The target was Immunity protein 26, from Pseudomonadota.

Target sequence: MNGARVTKNGSSRRQAPRAGDVFAIPLRARGYGFGRLLYLDGRWRLAEFFACFRKTPEFSNDILEAHRAMPVHNIVTLPIESGDWPVVARNTDVSSIDLESLKFYRGLKGARSSVELNGTSEAITEQAAANMASSMPQFPEYISDVLFEKLDELGITNAD

Starting minibinder sequence: MSYKEEIEELLEKIEKSENIEEKVELLYEAFEVLNGNSSLDDDDIKFYKEFEKLQKKYHRYII

Here is the predicted structure of the unmutated complex.
Amino acid sequence: MNGARVTKNGSSRRQAPRAGDVFAIPLRARGYGFGRLLYLDGRWRLAEFFACFRKTPEFSNDILEAHRAMPVHNIVTLPIESGDWPVVARNTDVSSIDLESLKFYRGLKGARSSVELNGTSEAITEQAAANMASSMPQFPEYISDVLFEKLDELGITNAD
Amino acid sequence: MSYKEEIEELLEKIEKSENIEEKVELLYEAFEVLNGNSSLDDDDIKFYKEFEKLQKKYHRYII
Repeated sequence: MNGARVTKNGSSRRQAPRAGDVFAIPLRARGYGFGRLLYLDGRWRLAEFFACFRKTPEFSNDILEAHRAMPVHNIVTLPIESGDWPVVARNTDVSSIDLESLKFYRGLKGARSSVELNGTSEAITEQAAANMASSMPQFPEYISDVLFEKLDELGITNAD
Repeated sequence: MSYKEEIEELLEKIEKSENIEEKVELLYEAFEVLNGNSSLDDDDIKFYKEFEKLQKKYHRYII
């Protein structure tokens, strides 16, 4: 998907992703899912993903009222910056999100720990880790696949 | 030393390491360096693609 970006003005400049950006994710050439950036610092680029699916990458406030399709993930923001996942709203209010309560797993199987944004870390079992997203940034193909699978499980990928 | 040279050194250390735990920790460090400095030029994109390859390679130890 290629929108009307600044590239048509003879200037190629990528926009920095920011907390509060809502972005659209083209899924399986059938429509769009939606995510929102919550927090960016160092290697953390956290996004939430809404349980909604639309034929067009258009923002509406009811997207923000949808349930979440999957846990908050640490992501690689490359497609947001390139425009492959177009930003469809900016400066949305993320202040109600309790970022300090988020936990992610780190480390190898058998030696897992949880990590928090403030650096707090503690050893955890594999069972506890199974309920967390990885602290390793996840690449766009993985995010797209998992999001589509979750939306499909919810029966909402029939955008007809 | 530029951040790109720092990433190249981290990737070299990953390649040379014989310890999977060390490789994974170096990959986390490489993400930190790239995310903190990236302007998404061609070199940055190539680095992200290399990180993706490494993450897939180490998948069975992490996931």

Every structure and binding outcome here was predicted by computation, and none was measured in a laboratory.

## Candidate 1: N35P/Y61F

We began with N35P/Y61F. On the binder's second helix, N35 lay against target R43 and R45 and hydrogen-bonded to them. On the third, Y61 shared a backbone hydrogen bond with target K109.

By the model, binding was about as likely as before, so the starting design remained the baseline. P35 made no lasting contact, but the backbone of neighboring G36 picked up target R45, perhaps compensating. F61 kept its backbone bond, which needed no hydroxyl.

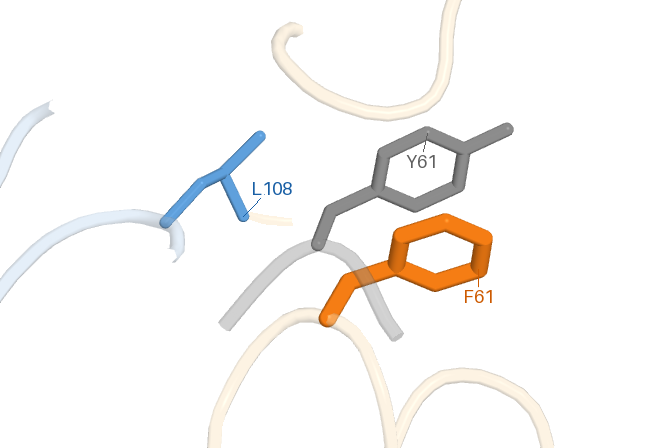
Y61F beside target L108, with the old side chain gray, the new one orange and the target blue, as in all the close-ups. Here and below, any dashes link polar atoms that lie close in one sampled model; the description keeps to bonds found in a majority of the models.

## Candidate 2: E52Y/R60H

E52Y/R60H changed the binder's third helix. E52 rested on target F139, near the like-charged E141, while R60 only grazed target K109.

The result was a predicted loss, and the baseline stood. Y52 stayed on F139 and hydrogen-bonded to E141, and H60 remained peripheral. Binder Q55, however, lost its bond to the target's P137 backbone, which may have outweighed any relief from charge repulsion.

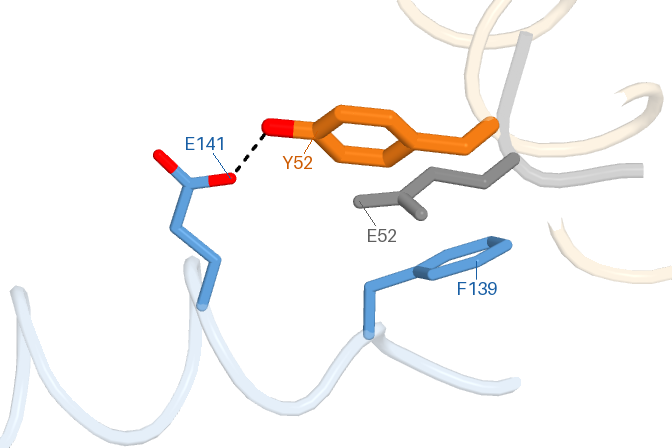
E52Y with target F139 and E141.

## Candidate 3: E21D/L27V

E21D/L27V shortened two side chains on the binder's second helix, where E21 leaned on target L108 and L27 on target M136.

The prediction hardly moved, and neither mutation was kept. D21 still reached L108, while V27 drew away from M136. A smaller nonpolar residue seemed tolerable at 27, although new contacts from binder Y28 to target G107 could have hidden a cost.

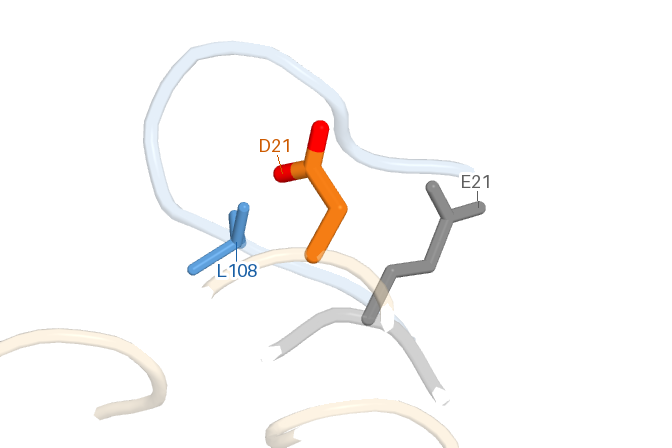
E21D next to target L108.

## Candidate 4: L27K

L27K put a positive charge in place of that same binder leucine against target M136.

This candidate was far less likely to bind, by the model, and was dropped. No reliable bound arrangement emerged, so there were no new contacts to inspect. Lysine probably paid heavily for bringing its charge into a greasy spot, away from water.

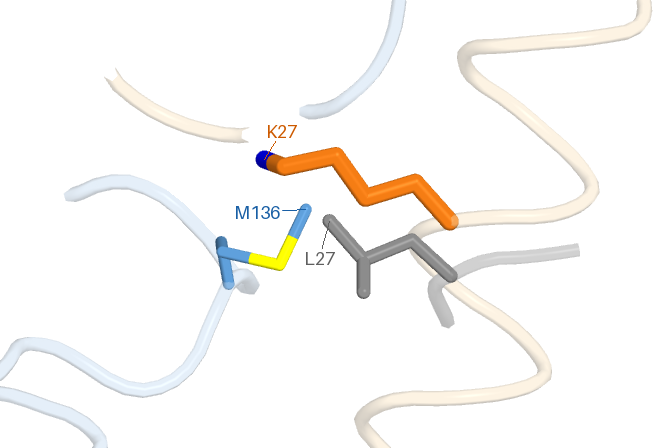
L27K and target M136.

## Candidate 5: E21A/Y48F

E21A/Y48F trimmed the binder glutamate touching target L108 and removed the hydroxyl from Y48, which sat on the third helix against target V76 and F139.

A predicted gain made this the new baseline. A21 merely brushed L108, while F48 kept the old ring contacts and added target L78. Binder Y28 also gained hydrogen bonds to target G107 and S134. Phenylalanine plausibly suited its nonpolar patch better, but neither mutation was tested alone.

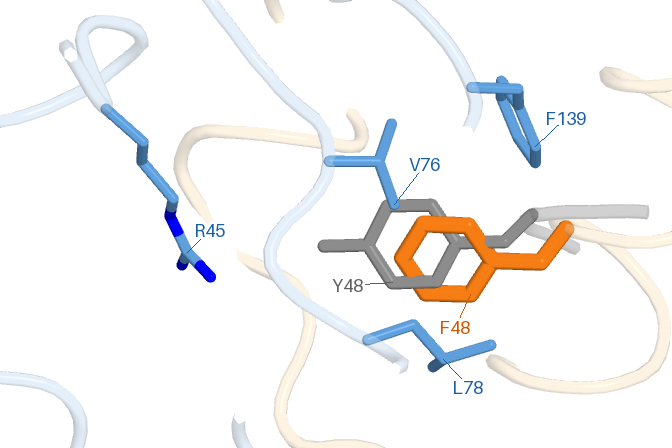
Y48F among target R45, V76, L78 and F139.

## Candidate 6: L27K/E52R

Next came L27K/E52R. Binder L27 now had only a glancing contact with target M136, and binder E52 still lay on target F139, close to E141.

The predicted loss was large, and the pair was discarded. R52 formed a salt bridge with E141, while K27 scarcely met M136. Given its showing alone, lysine was the likelier cause, and an attractive charge pair elsewhere did not rescue the design.

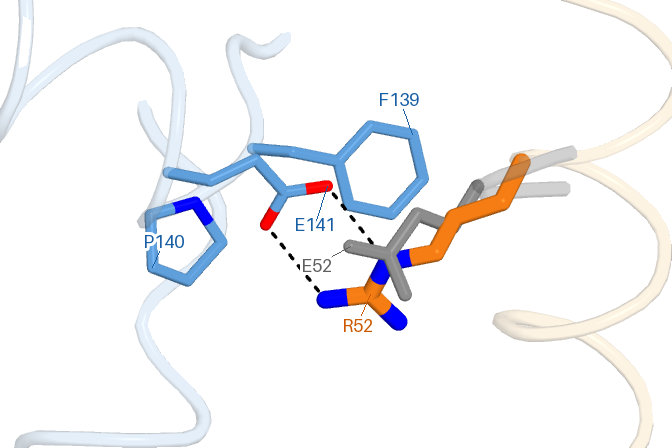
E52R near target F139, P140 and E141.

## Candidate 7: E32D

E32D took one carbon out of an acidic side chain on the binder's second helix. In the baseline, E32 made salt bridges with target R43 and R106.

The model rated binding less likely, so glutamate stayed. D32 held R43 but let go of R106, apparently lacking the reach to span them. Binder Y28 also lost its hydrogen bond to target S134.

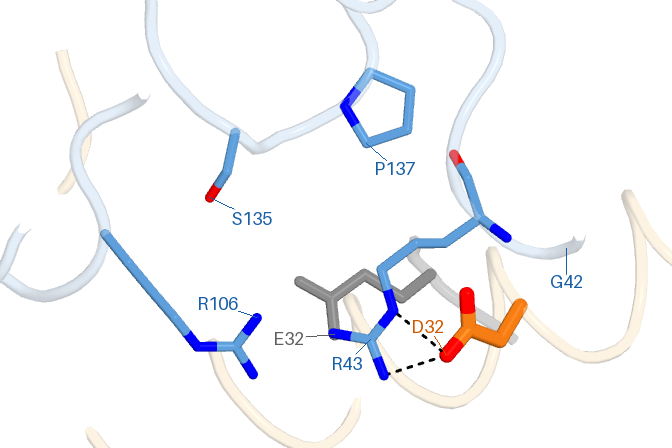
E32D with target G42, R43, R106, S135 and P137.

## Candidate 8: I63H

I63H changed the binder's C-terminal residue, which rested against target Y142 and bonded through its backbone to target R112.

This brought a predicted gain, and histidine joined the baseline. H63 preserved those contacts and added hydrogen bonds to target Y105 and Q138. Its ring likely helped by combining a surface for packing with polar nitrogens that isoleucine lacked.

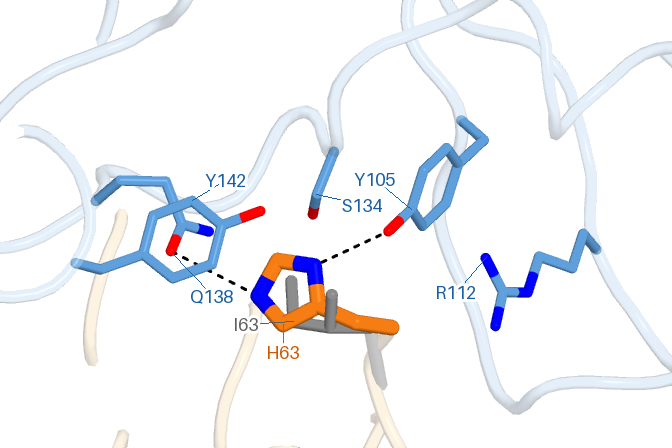
I63H amid target Y105, R112, S134, Q138 and Y142.

## Candidate 9: I20L/E25Q

Early in the binder's second helix, I20L/E25Q reshaped a side chain touching target L108 and neutralized one that formed a salt bridge with target R106.

There was no clear predicted gain or loss, and the baseline held. L20 still met L108, while Q25 gave up the bridge. That charge pair appeared dispensable, perhaps because water competed for it.

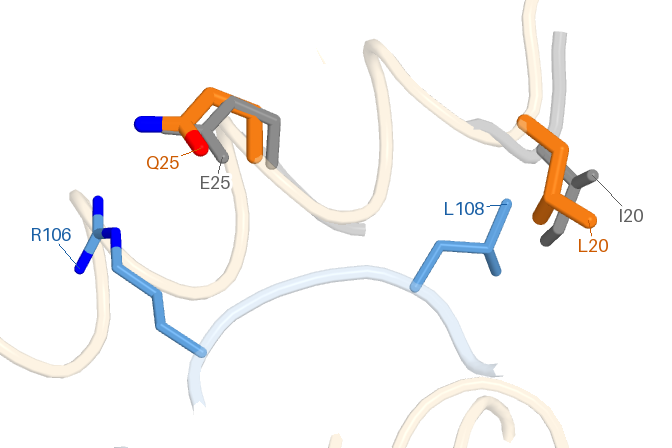
I20L/E25Q beside target R106 and L108.

## Candidate 10: L40K/H63F

L40K/H63F altered the binder's loop between the second and third helices, along with its tail. L40 had contacted target R14 and E81, and H63 had engaged target Y105, R112, Q138 and Y142.

By the model, this candidate was less likely to bind, and it was set aside. K40 kept E81 but lost R14. F63 retained the backbone bond to R112 but shifted onto target S134 and M136. Losing histidine's side-chain hydrogen bonds probably hurt, though the loop change could have contributed.

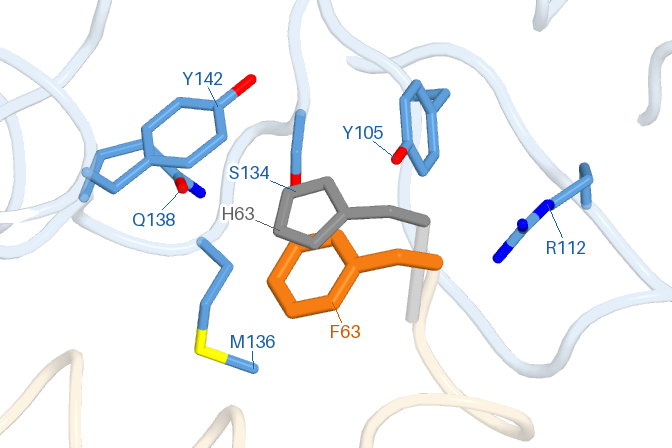
H63F with target Y105, R112, S134, M136, Q138 and Y142.

## Candidate 11: S38E/Q55Y

S38E/Q55Y replaced a binder loop serine at the fringe of target R45 and a glutamine on the third helix. That Q55 lay against target Q138 and F139 and hydrogen-bonded to the backbone of P137 and F139.

A large predicted loss left the baseline unchanged. E38 stayed marginal. Y55 touched target M136 and bonded to Q138, but the backbone bonds vanished. The bulky ring presumably could not reproduce the fit of glutamine's amide, which can both donate and accept hydrogen bonds.

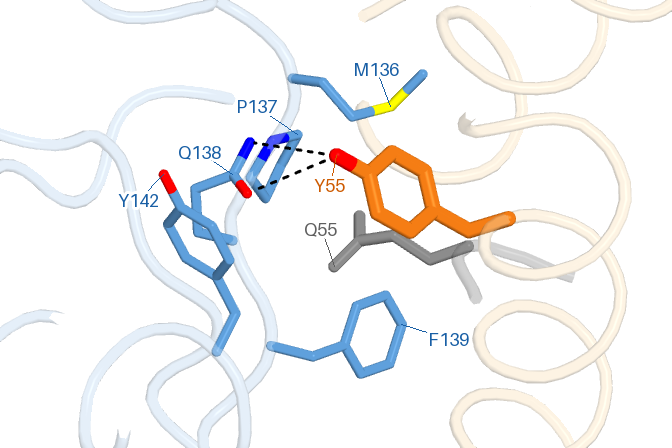
Q55Y alongside target M136, P137, Q138, F139 and Y142.

## Candidate 12: E29W/E32W

E29W/E32W placed two tryptophans on the binder's second helix. E29 had hardly reached target R106, whereas E32 paired with the charges of target R43 and R106.

Binding became less likely in the model, and neither was retained. W29 skimmed R43, and W32 lay against it without any salt bridge. Binder V24 and Y28 also came off target G107. Aromatic bulk seemed a poor substitute for negative charge beside these arginines.

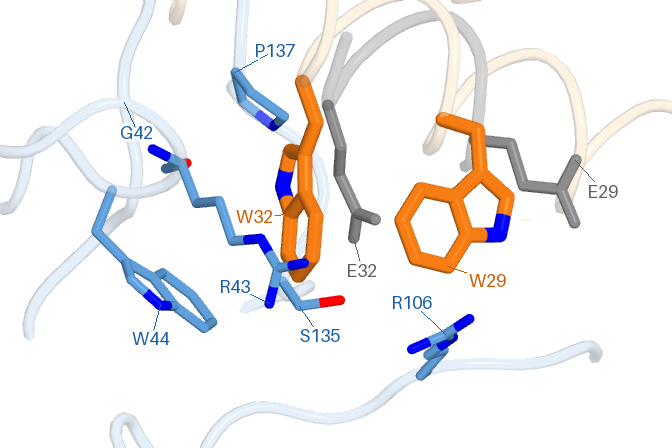
E29W/E32W near target G42, R43, W44 and R106.

## Candidate 13: E32W/I62M

E32W/I62M again replaced the binder glutamate between target R43 and R106. It also changed I62, at the end of the third helix, which touched target M136 and bonded through its backbone to target Y105 and R112.

Here the predicted loss was large, so the baseline remained. W32 again lacked salt bridges, and M62 kept the backbone bonds but left M136. That lost packing may have compounded the missing charge, although I62M was never isolated.

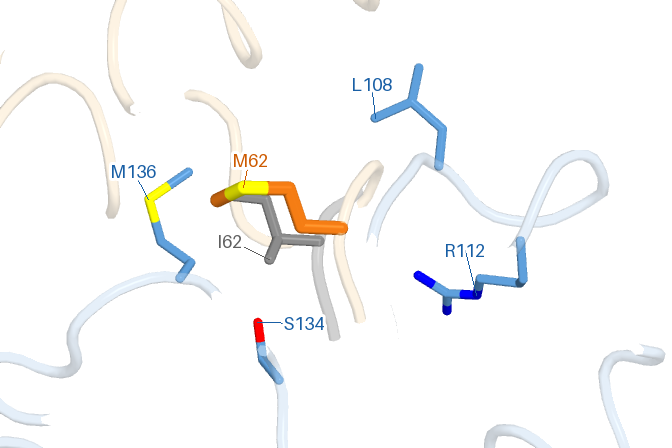
I62M with target L108, R112, S134 and M136.

## Candidate 14: Y28E/F31L

Y28E/F31L removed two aromatic rings from the binder's second helix. Y28 had lain against target R106, G107 and M136, with hydrogen bonds to G107 and S134. F31 had covered target M136, P137 and F139.

The candidate was more likely to bind, by the model, and became the baseline. L31 kept the same partners. E28 formed a salt bridge with R106, which binder E25 released, and hydrogen-bonded to target S135 and the M136 backbone. A carboxylate plausibly suited this polar spot, though the gain belonged to the pair.

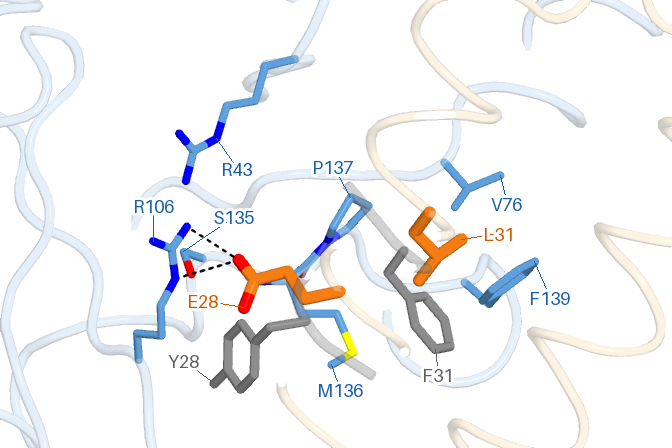
Y28E/F31L among target R43, R106, S135, M136, P137 and F139.

## Candidate 15: A21V/H63P

A21V/H63P enlarged the binder alanine against target L108 and replaced the terminal histidine, which bonded to target Y105, R112 and Q138 and rested on Y142.

The model made binding far less likely, and both mutations were dropped. V21 still touched L108, but P63 only leaned on Y105. Proline was the stronger suspect, since it constrains the backbone and has neither a backbone NH nor a polar side chain.

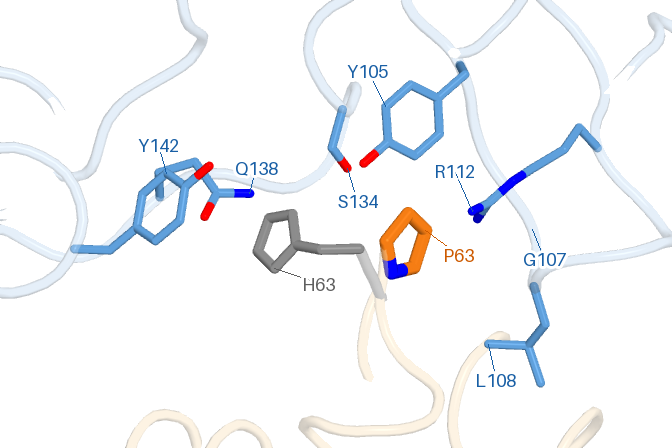
H63P with target Y105, R112, Q138 and Y142 and their neighbors.

## Candidate 16: L40Q

L40Q put an amide in the binder's loop, where leucine now nestled against target R14, L78 and E81.

Predicted binding was essentially unchanged, and leucine stayed. Q40 gave up L78 but hydrogen-bonded to R14 and E81. This looked like an even trade of nonpolar contact for polar bonds.

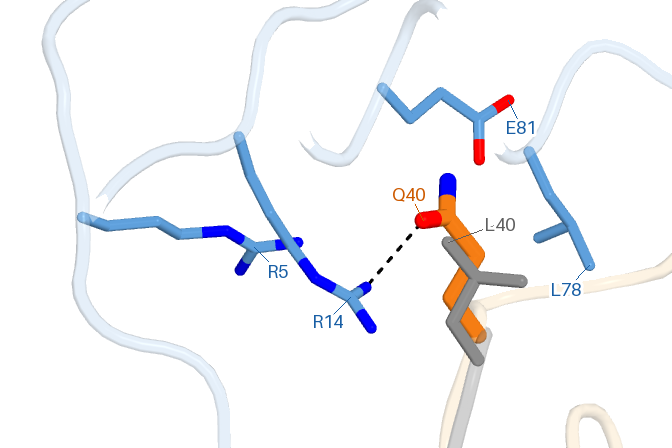
L40Q beside target R5, R14, L78 and E81.

## Candidate 17: L40I/Q55V

L40I/Q55V introduced two side chains that branch close to the backbone. Binder L40 had touched target R14, L78 and E81, while binder Q55 had bonded to the target backbone at P137 and F139.

This was a predicted loss and went no further. I40 retained just L78, and V55 simply rested on F139. Binder F48 also slipped off target V76 and F139. Valine's inability to make glutamine's hydrogen bonds offered a likely reason, without clearing the loop mutation.

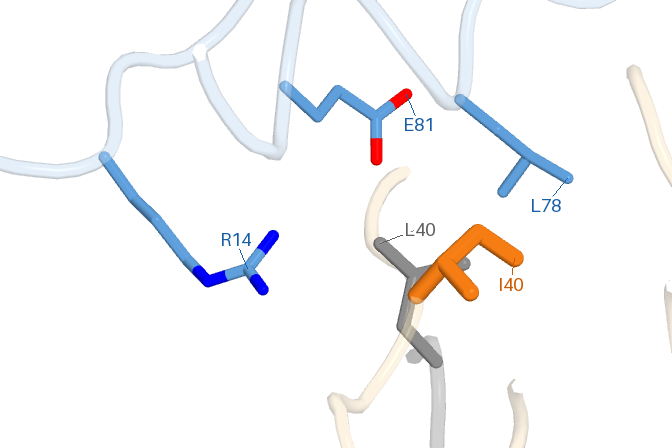
L40I with target R14, L78 and E81.

## Candidate 18: E32D/N35I

E32D/N35I returned to the binder's second helix. E32 bridged target R43 and R106, and N35 bonded through its backbone to target R45.

The pair gave a predicted gain and entered the baseline. D32 kept its salt bridge only with R43, while I35 settled against target R43, R45 and P137. E32D alone had been a predicted loss, so isoleucine's packing may have outweighed that cost. But binder E28 now engaged R106, which could also have made the shorter acid easier to accept.

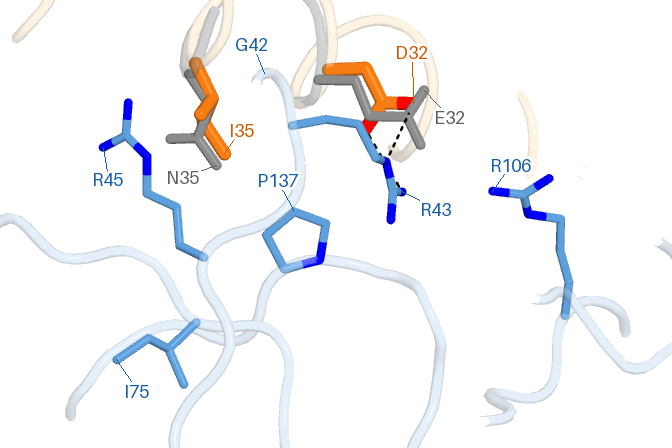
E32D/N35I amid target G42, R43, R45, I75, R106 and P137.

## Candidate 19: F51N/K56L

On the binder's third helix, F51N/K56L replaced a ring lying against target F139 and a lysine that made a salt bridge with target E141.

This candidate was far less likely to bind, by the model, and was rejected. It could not be placed reliably on the target. Losing nonpolar packing and charge pairing together was a plausible cause, but their shares could not be separated.

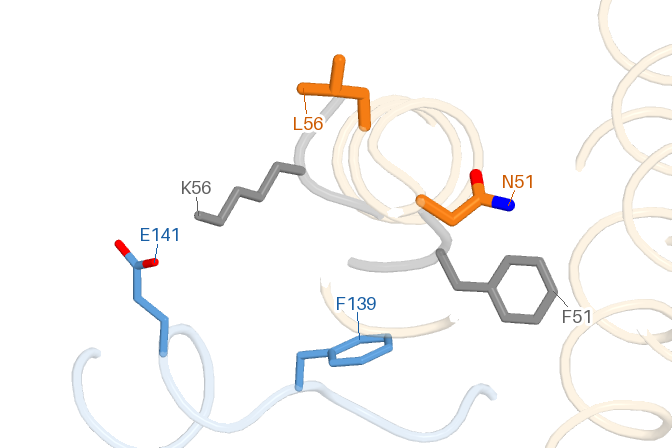
F51N/K56L laid onto the baseline's pose, with target F139 and E141.

## What the predictions favored

The best design was candidate 18, carrying E21A/Y28E/F31L/E32D/N35I/Y48F/I63H. By the model, it was far more likely to bind than the starting design, and its interface was predicted with confidence.

Final sequence: MSYKEEIEELLEKIEKSENIAEKVELLEEALDVLIGNSSLDDDDIKFFKEFEKLQKKYHRYIH

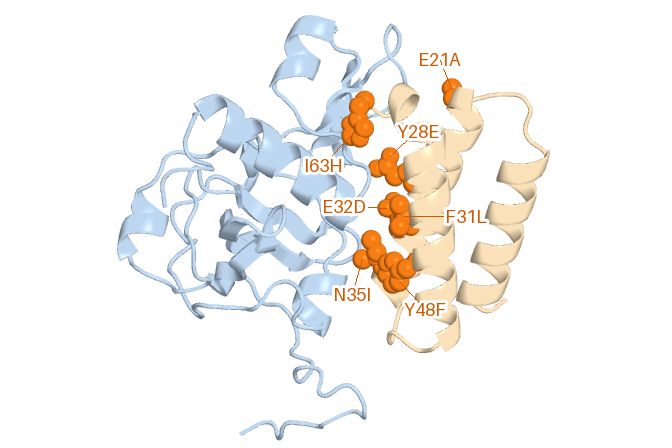
The whole final complex, with the target pale blue, the binder pale orange and side chains that differ from the start as orange spheres.

So what did this target want? The predictions favored nonpolar side chains over its hydrophobic surface: binder L27 and L31 at target M136, binder L31, F48 and F51 around target F139, and binder I35 against target P137, R43 and R45. Alongside these, they favored acids at binder positions 28 and 32, facing target R43 and R106. Aspartate at 32 was favored only in a design that also had E28 and I35.

They also favored well-placed polar groups: glutamine at binder position 55 for the target's P137 and F139 backbone, and histidine at 63 for target Y105, Q138 and Y142. Binder I62 added packing and backbone bonds, and binder K56 paired with target E141. Binder positions 20, 21, 25 and 61 tolerated modest changes, and 40 accepted glutamine.

The clearest thing to avoid was lysine at binder position 27. With less certainty, because the mutations came in pairs, the predictions also argued against tryptophan at 32, tyrosine or valine at 55, phenylalanine or proline at 63, and giving up F51 and K56 together.